Side-chain requirements of a nanobody directed at the antitoxin HigA-1

A surface that mixes exposed hydrocarbon with acidic groups poses a double problem: a binder must cover the nonpolar side chains without depriving nearby carboxylates of water or hydrogen-bonding partners. The site examined on the Corynebacterium antitoxin HigA-1 was of this kind, with phenylalanines, isoleucines and glutamates on helices bordered by loops. Every structure described here was predicted, and every verdict on binding was computed from those models rather than measured.

Target sequence: MSNSLTTTDTNNHADTEITPAPHPGEILALEFLEPMNLTQYRLAQDIGVAESQISKLIHGKISLTAPLAVRLAAYFGNSAEFWSGIQQSYDLFHARLTIDVSNIPTRKIA

Starting nanobody sequence: QVQLQESGGGLVQPGGSLRLSCAASGLTRRFFIMGWFRQAPGKEREFVAMIDTLLRTTDYADSVKGRFTISRDNGKNTVYLQMDSLKPEDTAVYYCAAARISQYYGTRPEDYASWGQGTQVTVSS

Predicted structure:
Amino acid sequence: MSNSLTTTDTNNHADTEITPAPHPGEILALEFLEPMNLTQYRLAQDIGVAESQISKLIHGKISLTAPLAVRLAAYFGNSAEFWSGIQQSYDLFHARLTIDVSNIPTRKIA
Amino acid sequence: QVQLQESGGGLVQPGGSLRLSCAASGLTRRFFIMGWFRQAPGKEREFVAMIDTLLRTTDYADSVKGRFTISRDNGKNTVYLQMDSLKPEDTAVYYCAAARISQYYGTRPEDYASWGQGTQVTVSS
């Protein structure tokens, strides 16, 4: 069994690409809601969104949008960039798994 | 119960290098903050560097930027502090610390819930 998911030619050992980037819904559930004993219903009520939106986010069925990042940041006292950064990492991790770039030339400005 | 163990301290000449290690055990969360702090004799504990394993970002005290590099092993709960271009002012006991992602506020020692015992770094001619 191969133990490497990185491309052979980068040699940068893009170890972050091997380690799955979590969906922001997973972080919301496991790092915020669970330790605070906070329900999806209470969160949705407190930040003014539909319960179904929180449920879909936590189950990885929708992306975390910038408007939702702003609401979560205000509620939890952190930054919208924290939440949006998680979504970006997730999206890039999965794009790199599916997009074949082996035939895309690198063009450098002289 | 999170336990942190530092290693790699020692005596080095000015301009030299050392690499500190912090091995963590008992971590129950996939993602966490690891920080390095230091305390010189007669001074308060001060922030040196941190790594956020969720966003994979780092931050450094101004006094060590460009000379120190924090990093981690892939898939391991070991964090390193590479210290280059060491100066006598870097002499201190270096402590490893850990915090939860949801509780991280920055560079204050009180933001970190778990601490190692420290490792001595001495830079002298």
């Amino acid at each position: 069994m191969s133990n490497s998911l990185t491309t052979t030619d980068t040699n940068n050992h893009a170890d972050t690409e091997i380690t799955p980037a979590p969906h922001p819904g997973e972080i919301l559930a496991l790092e915020f809601l669970e330790p605070m004993n906070l329900t999806q219903y209470r969160l949705a009520q407190d930040i003014g969104v539909a319960e179904s939106q929180i449920s879909k986010l936590i189950h990885g069925k929708i992306s975390l949008t910038a408007p939702l990042a702003v609401r979560l940041a205000a509620y939890f006292g952190n930054s919208a960039e924290f939440w949006s950064g998680i979504q970006q990492s997730y999206d890039l991790f999965h794009a790199r798994l599916t997009i074949d770039v082996s035939n895309i030339p690198t063009r450098k400005i002289a | 119960q999170v336990q942190l163990q530092e290693s790699g301290g020692g005596l080095v000449q000015p301009g030299g290098s050392l690499r500190l290690s912090c091995a963590a055990s008992g971590l129950t969360r996939r993602f966490f903050i690891m920080g390095w702090f230091r305390q010189a004799p007669g001074k308060e504990r001060e922030f040196v560097a941190m790594i956020d394993t969720l966003l994979r970002t780092t931050d450094y005290a101004d006094s060590v930027k460009g000379r120190f590099t924090i990093s981690r092993d892939n898939g391991k709960n070991t964090v390193y502090l590479q210290m280059d271009s060491l100066k006598p002012e870097d002499t201190a006991v270096y402590y490893c610390a850990a915090a939860r992602i949801s509780q991280y506020y920055g560079t204050r020692p009180e933001d970190y819930a778990s601490w190692g015992q420290g490792t001595q770094v001495t830079v002298s001619s």

Residues were numbered sequentially along each chain, not by an antibody convention. In the starting model, the binder's Phe31, Leu54, Leu55 and Ile101 covered a nonpolar patch formed by the target's Pro22, Ile27, Phe82, Gly85 and Ile86. The binder's Arg30 and Arg100 formed salt bridges with target Glu26 and Glu31, respectively. Each step applied several substitutions to the current lead, initially this design.

Carrying F31H, L54V and L55F, the binder was predicted to interact more weakly than the starting design. All three original residues had rested on the nonpolar patch, and the variant had no reliable placement. Added polarity, shorter reach or extra bulk could each have spoiled the fit.

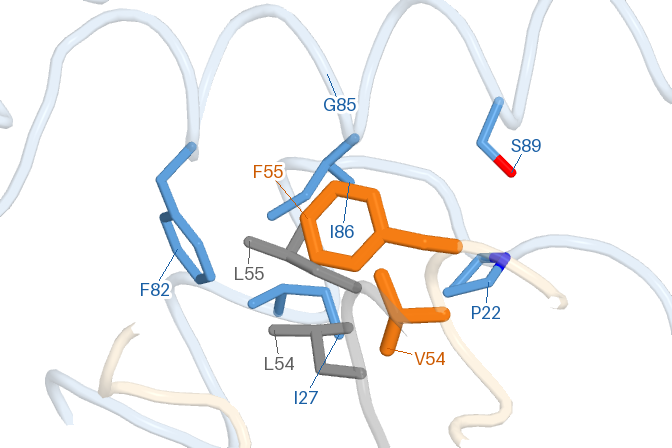
L54V and L55F near target Pro22, Ile27, Phe82 and Ile86, with old side chains in gray, new ones in orange and target residues in blue. Each close-up shows one of several predicted models, with close polar atoms joined by dashes; a bond that most other predictions lack is treated as absent in the text.

With R29S, D52N and S102T, predicted affinity improved, and the variant became the current lead. In CDR1, Ser29 hydrogen-bonded to target Glu31, whereas arginine had reached the backbone of Leu30. In CDR3, Thr102 kept serine's contact with target Phe32 but exchanged a hydrogen bond to the Glu31 backbone for one from its own backbone to Asn78. Asn52 made no lasting contact. The binder also shifted, bringing its Tyr104 onto target Glu81, so credit could not be apportioned.

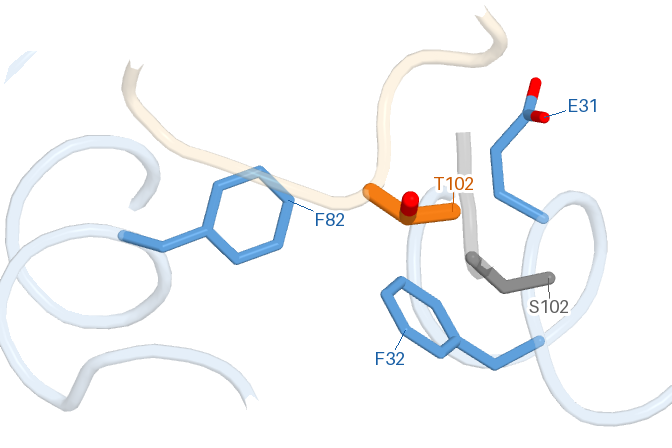
S102T beside target Glu31, Phe32 and Phe82.

When S29R, F31Y and T102S were introduced, modelled binding weakened. Tyr31 preserved the ring's packing and added a hydrogen bond to the backbone of target Pro20. However, Arg29 only grazed target Glu31, and Ser102 lacked the bond to Asn78. The new hydrogen bond apparently did not compensate for the two reversions.

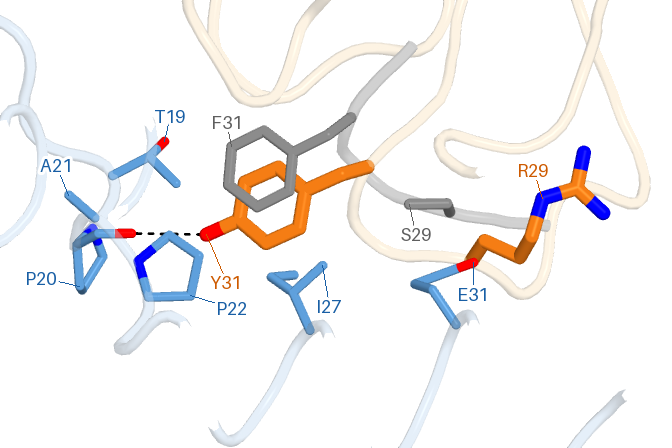
F31Y and S29R with target Pro20, Pro22, Ile27 and Glu31.

S29R, F32H and T53W gave a much worse predicted binder, with no dependable pose. Ser29 had bonded to target Glu31, but the binder's Phe32 and Thr53 had made no steady contacts. Since arginine at 29 had been compatible with a defined pose before, the other substitutions may have disturbed the loops themselves.

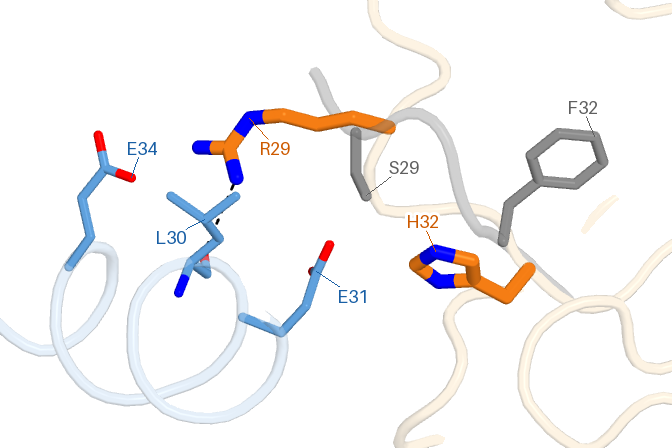
S29R and F32H near target Leu30, Glu31 and Glu34.

Expected affinity after S29G, R100W and Y104I was reduced. Neither Gly29 nor Trp100 engaged the target, so Glu31 lost the serine hydroxyl and the arginine's positive charge together, a plausible cost for a carboxylate at an interface. Ile104 settled on target Asn78, away from Glu81 and Phe82, where tyrosine had lain.

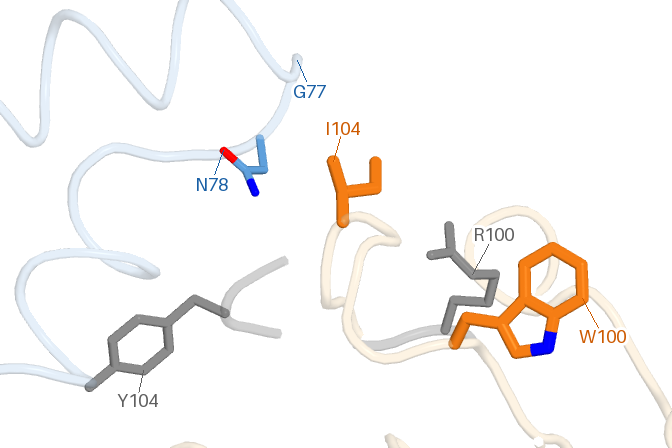
Y104I and R100W near target Gly77 and Asn78, with the old binder laid onto the new pose.

Carrying I101V, T102V and Y104F, the binder formed a weaker predicted interaction than the current lead. Val101 left target Glu31 and merely brushed Phe82, while Phe104 kept Phe82 but lost Glu81. Val102 still lay against target Phe32, without the bond to Asn78. That bond had used the binder's backbone, so any contribution from the threonine hydroxyl was probably indirect.

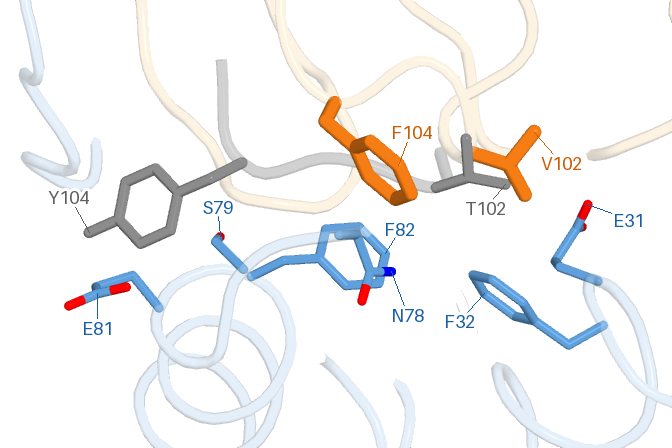
T102V and Y104F with target Phe32, Asn78, Glu81 and Phe82.

With R30I, L54F and L55D, computed affinity fell sharply, and no convincing complex emerged. Isoleucine could not replace the salt bridge to target Glu26, phenylalanine enlarged a residue already surrounded by the patch, and aspartate put a charge where leucine had covered target Gly85 and Ile86. Any of these might have sufficed.

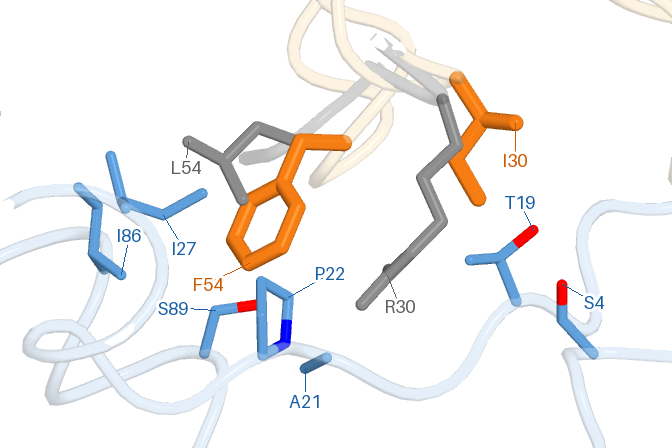
L54F and R30I near target Pro22, Ile27 and Ile86, with the variant laid onto the earlier design's pose.

When Y105S, G106A and A113D were introduced, predicted binding improved, and all three were carried forward. None of these CDR3 positions touched the target steadily before or after, so contacts did not explain the gain. An effect on loop conformation was conceivable, since alanine restricts the backbone more than glycine does.

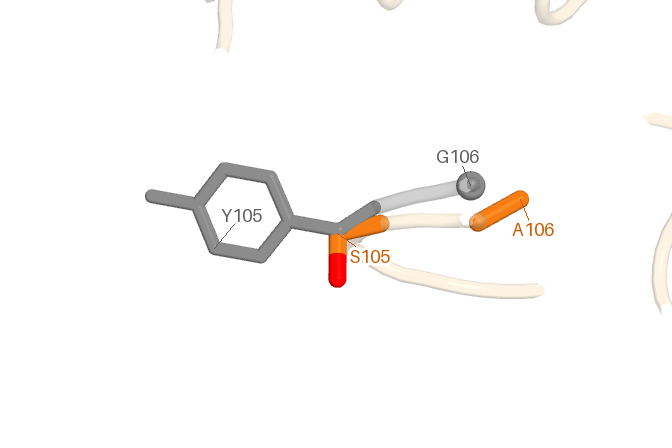
Y105S and G106A, with no target residue close enough to be drawn.

S29I, R56N and R100K yielded a far poorer binder in the prediction, without a credible pose. The original residues had hydrogen-bonded to target Glu31 or, for Arg56, to the backbone of Thr19. Isoleucine has no side-chain donor, asparagine has a shorter reach, and lysine keeps arginine's charge without its broad array of donors.

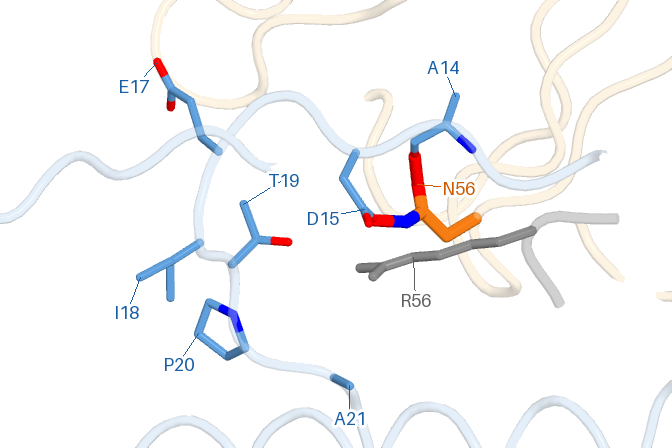
R56N beside the target loop containing Glu17, Thr19 and Ala21.

Modelled affinity after S29G, L54Y and Y104G was greatly reduced. Tyr54 retained target Ile27 and Phe82 and reached Glu31, but gave up Pro22 and Ile86, suggesting that the ring could not sit where leucine had. The glycines surrendered the hydrogen bond to target Glu31 and the packing on Glu81 and Phe82. In the shifted pose, the binder's Thr102 also lost its contacts.

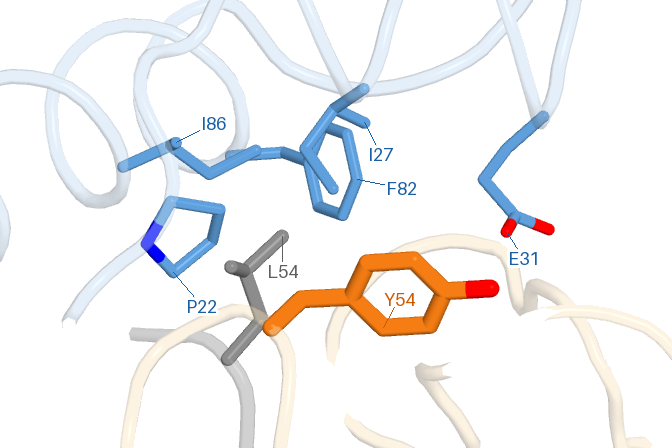
L54Y among target Pro22, Ile27, Glu31, Phe82 and Ile86.

Carrying L54G, I101P and Y104I, the binder was expected to hold the target less well than the current lead. Pro101 and Ile104 preserved their predecessors' packing, but Gly54 scarcely reached the patch, and the binder's Arg100 lost its bond to the backbone of target Glu31. Removing the leucine probably left nonpolar surface poorly covered.

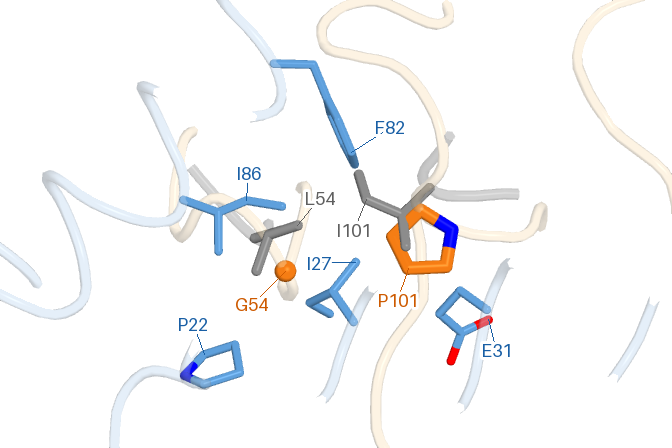
L54G and I101P with target Pro22, Ile27, Glu31, Phe82 and Ile86.

With R100Y, I101V and Q103L, predicted affinity diminished markedly. Tyr100, like tryptophan earlier, found no steady partner in place of target Glu31. Val101 also left that glutamate and only skimmed Phe82, while Leu103 lost glutamine's faint contact with Asn78. The binder shifted, apparently with too little holding CDR3 against Glu31.

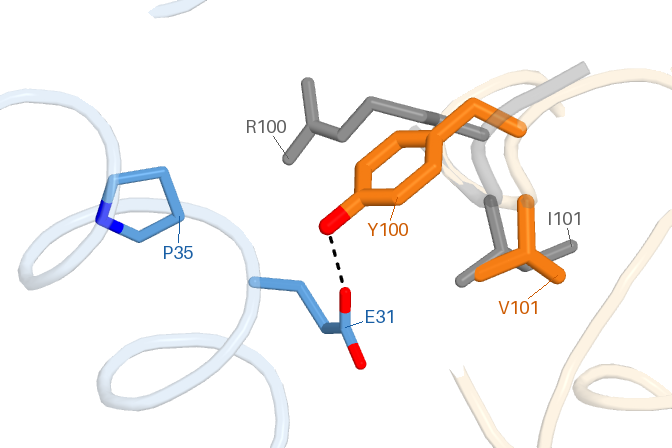
R100Y and I101V near target Glu31 and Pro35.

When R30K, L54F and Y104D were introduced, computed binding weakened greatly, and the pose became uncertain. Lysine could in principle have kept the salt bridge to target Glu26. The likelier liabilities were a ring at 54 and an aspartate where tyrosine had lain against target Glu81, inviting charge repulsion.

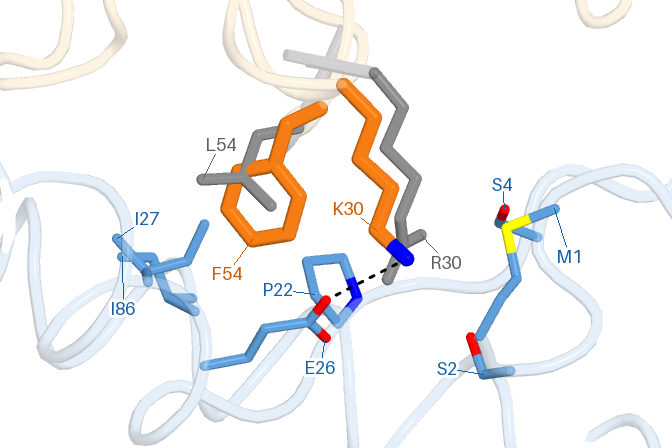
L54F and R30K near target Pro22, Glu26, Ile27 and Ile86.

F31L, I101V and Y104T made a better predicted binder, which became the current lead. Leu31 lay against target Glu31 and Phe32, whereas phenylalanine had covered Pro22 and Ile27. Val101 made no steady contact, and Thr104 kept tyrosine's packing on target Glu81 and Phe82. The binder's Arg30 gained a backbone hydrogen bond to target Glu31, and Arg56 packed against target Glu17 and Ala21. Smaller side chains may have let the binder reseat, although I101V had also appeared in two weaker variants.

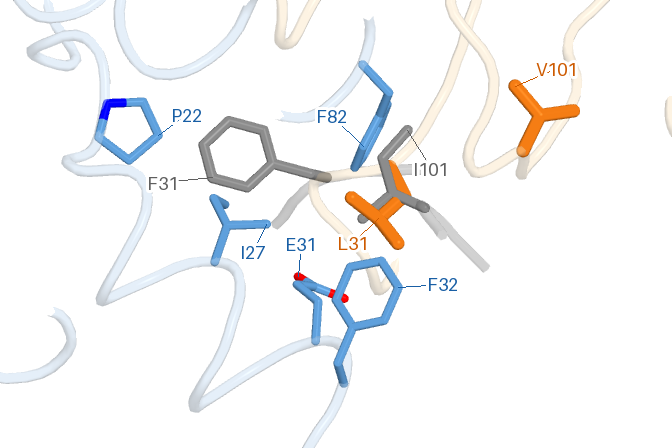
F31L and I101V with target Pro22, Ile27, Glu31, Phe32 and Phe82.

Predicted affinity after L31K, R56K and T104V was much reduced. Lys31 moved from target Glu31 and Phe32 to Pro22, Lys56 lost the hydrogen bond to the Thr19 backbone, and Val104 kept only Phe82. The binder's framework residues Arg72 and Asn74 also lost, respectively, a salt bridge to target Glu17 and packing on Ile18. Preserving charge at 56 and shape at 104 was not enough to preserve the interface in this combination.

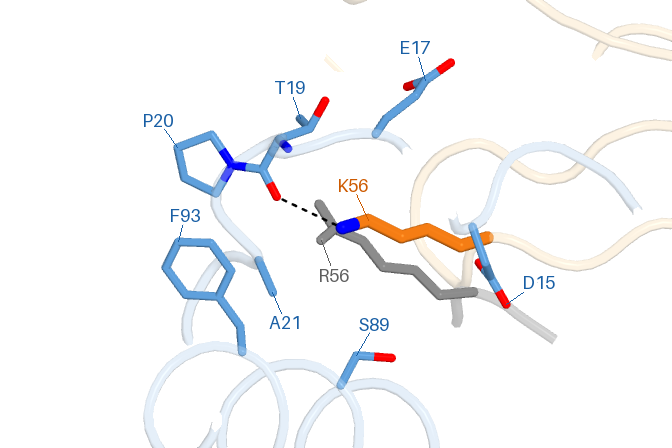
R56K beside target Glu17, Thr19, Pro20 and Ala21.

Carrying R30Q, L54H and T104S, the binder formed a far weaker predicted interaction and could not be placed reliably. Glutamine removed the charge facing target Glu26, histidine brought a polar ring to the nonpolar patch, and serine offered less surface to target Glu81 and Phe82.

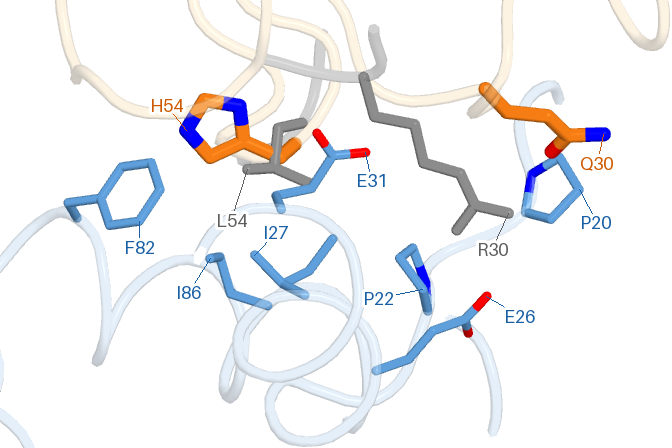
L54H and R30Q near target Pro22, Glu26, Ile27 and Phe82.

With S29L, L55Q and R56Y, expected affinity dropped steeply, and no trustworthy pose was found. Leucine could not hydrogen-bond to target Glu31, glutamine made the residue covering Gly85 and Ile86 polar, and tyrosine replaced the flexible arginine that had lain along Glu17, Thr19 and Ala21.

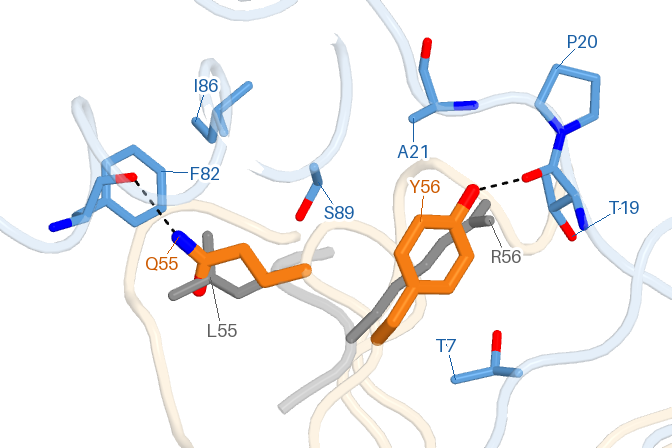
R56Y and L55Q near target Thr19, Ala21, Phe82 and Ile86.

The best design overall combined R29S, F31L, D52N, I101V, S102T, Y104T, Y105S, G106A and A113D. It was predicted to bind far better than the starting nanobody, through a confidently modelled interface.

Final sequence: QVQLQESGGGLVQPGGSLRLSCAASGLTSRLFIMGWFRQAPGKEREFVAMINTLLRTTDYADSVKGRFTISRDNGKNTVYLQMDSLKPEDTAVYYCAAARVTQTSATRPEDYDSWGQGTQVTVSS

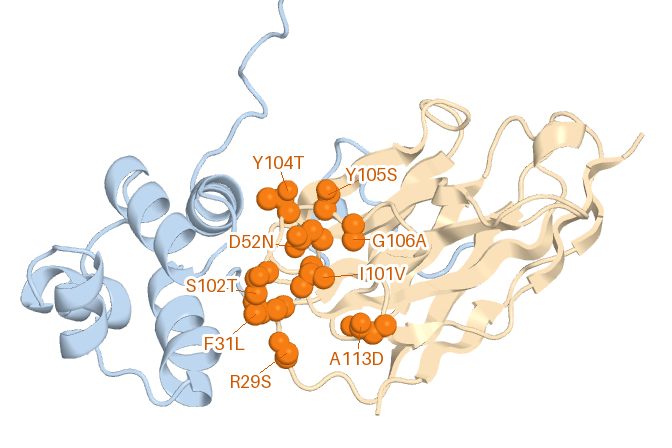
The final complex, with the target in pale blue, the binder in pale orange and side chains that differ from the start as orange spheres.

Although no substitution was tested alone, the predictions favored an aliphatic centre with polar partners around it. Binder Leu54 covered target Pro22, Ile27, Phe82 and Ile86, and Leu55 covered Gly85 and Ile86; every variant replacing either fared worse. The target's glutamates were best met by Arg30 at Glu26, Ser29 and Arg100 at Glu31, and Arg56 and Arg72 along the loop containing Glu17. Moderately sized side chains completed the preferred interface: Leu31 and Thr102 on target Phe32, with Thr102 also at Asn78, and Thr104 on Glu81 and Phe82. The predictions argued against rings or truncation at binder position 54, polar or bulky residues at 55, an acid at 104, and replacing the arginines at 30, 56 or 100, even with lysine.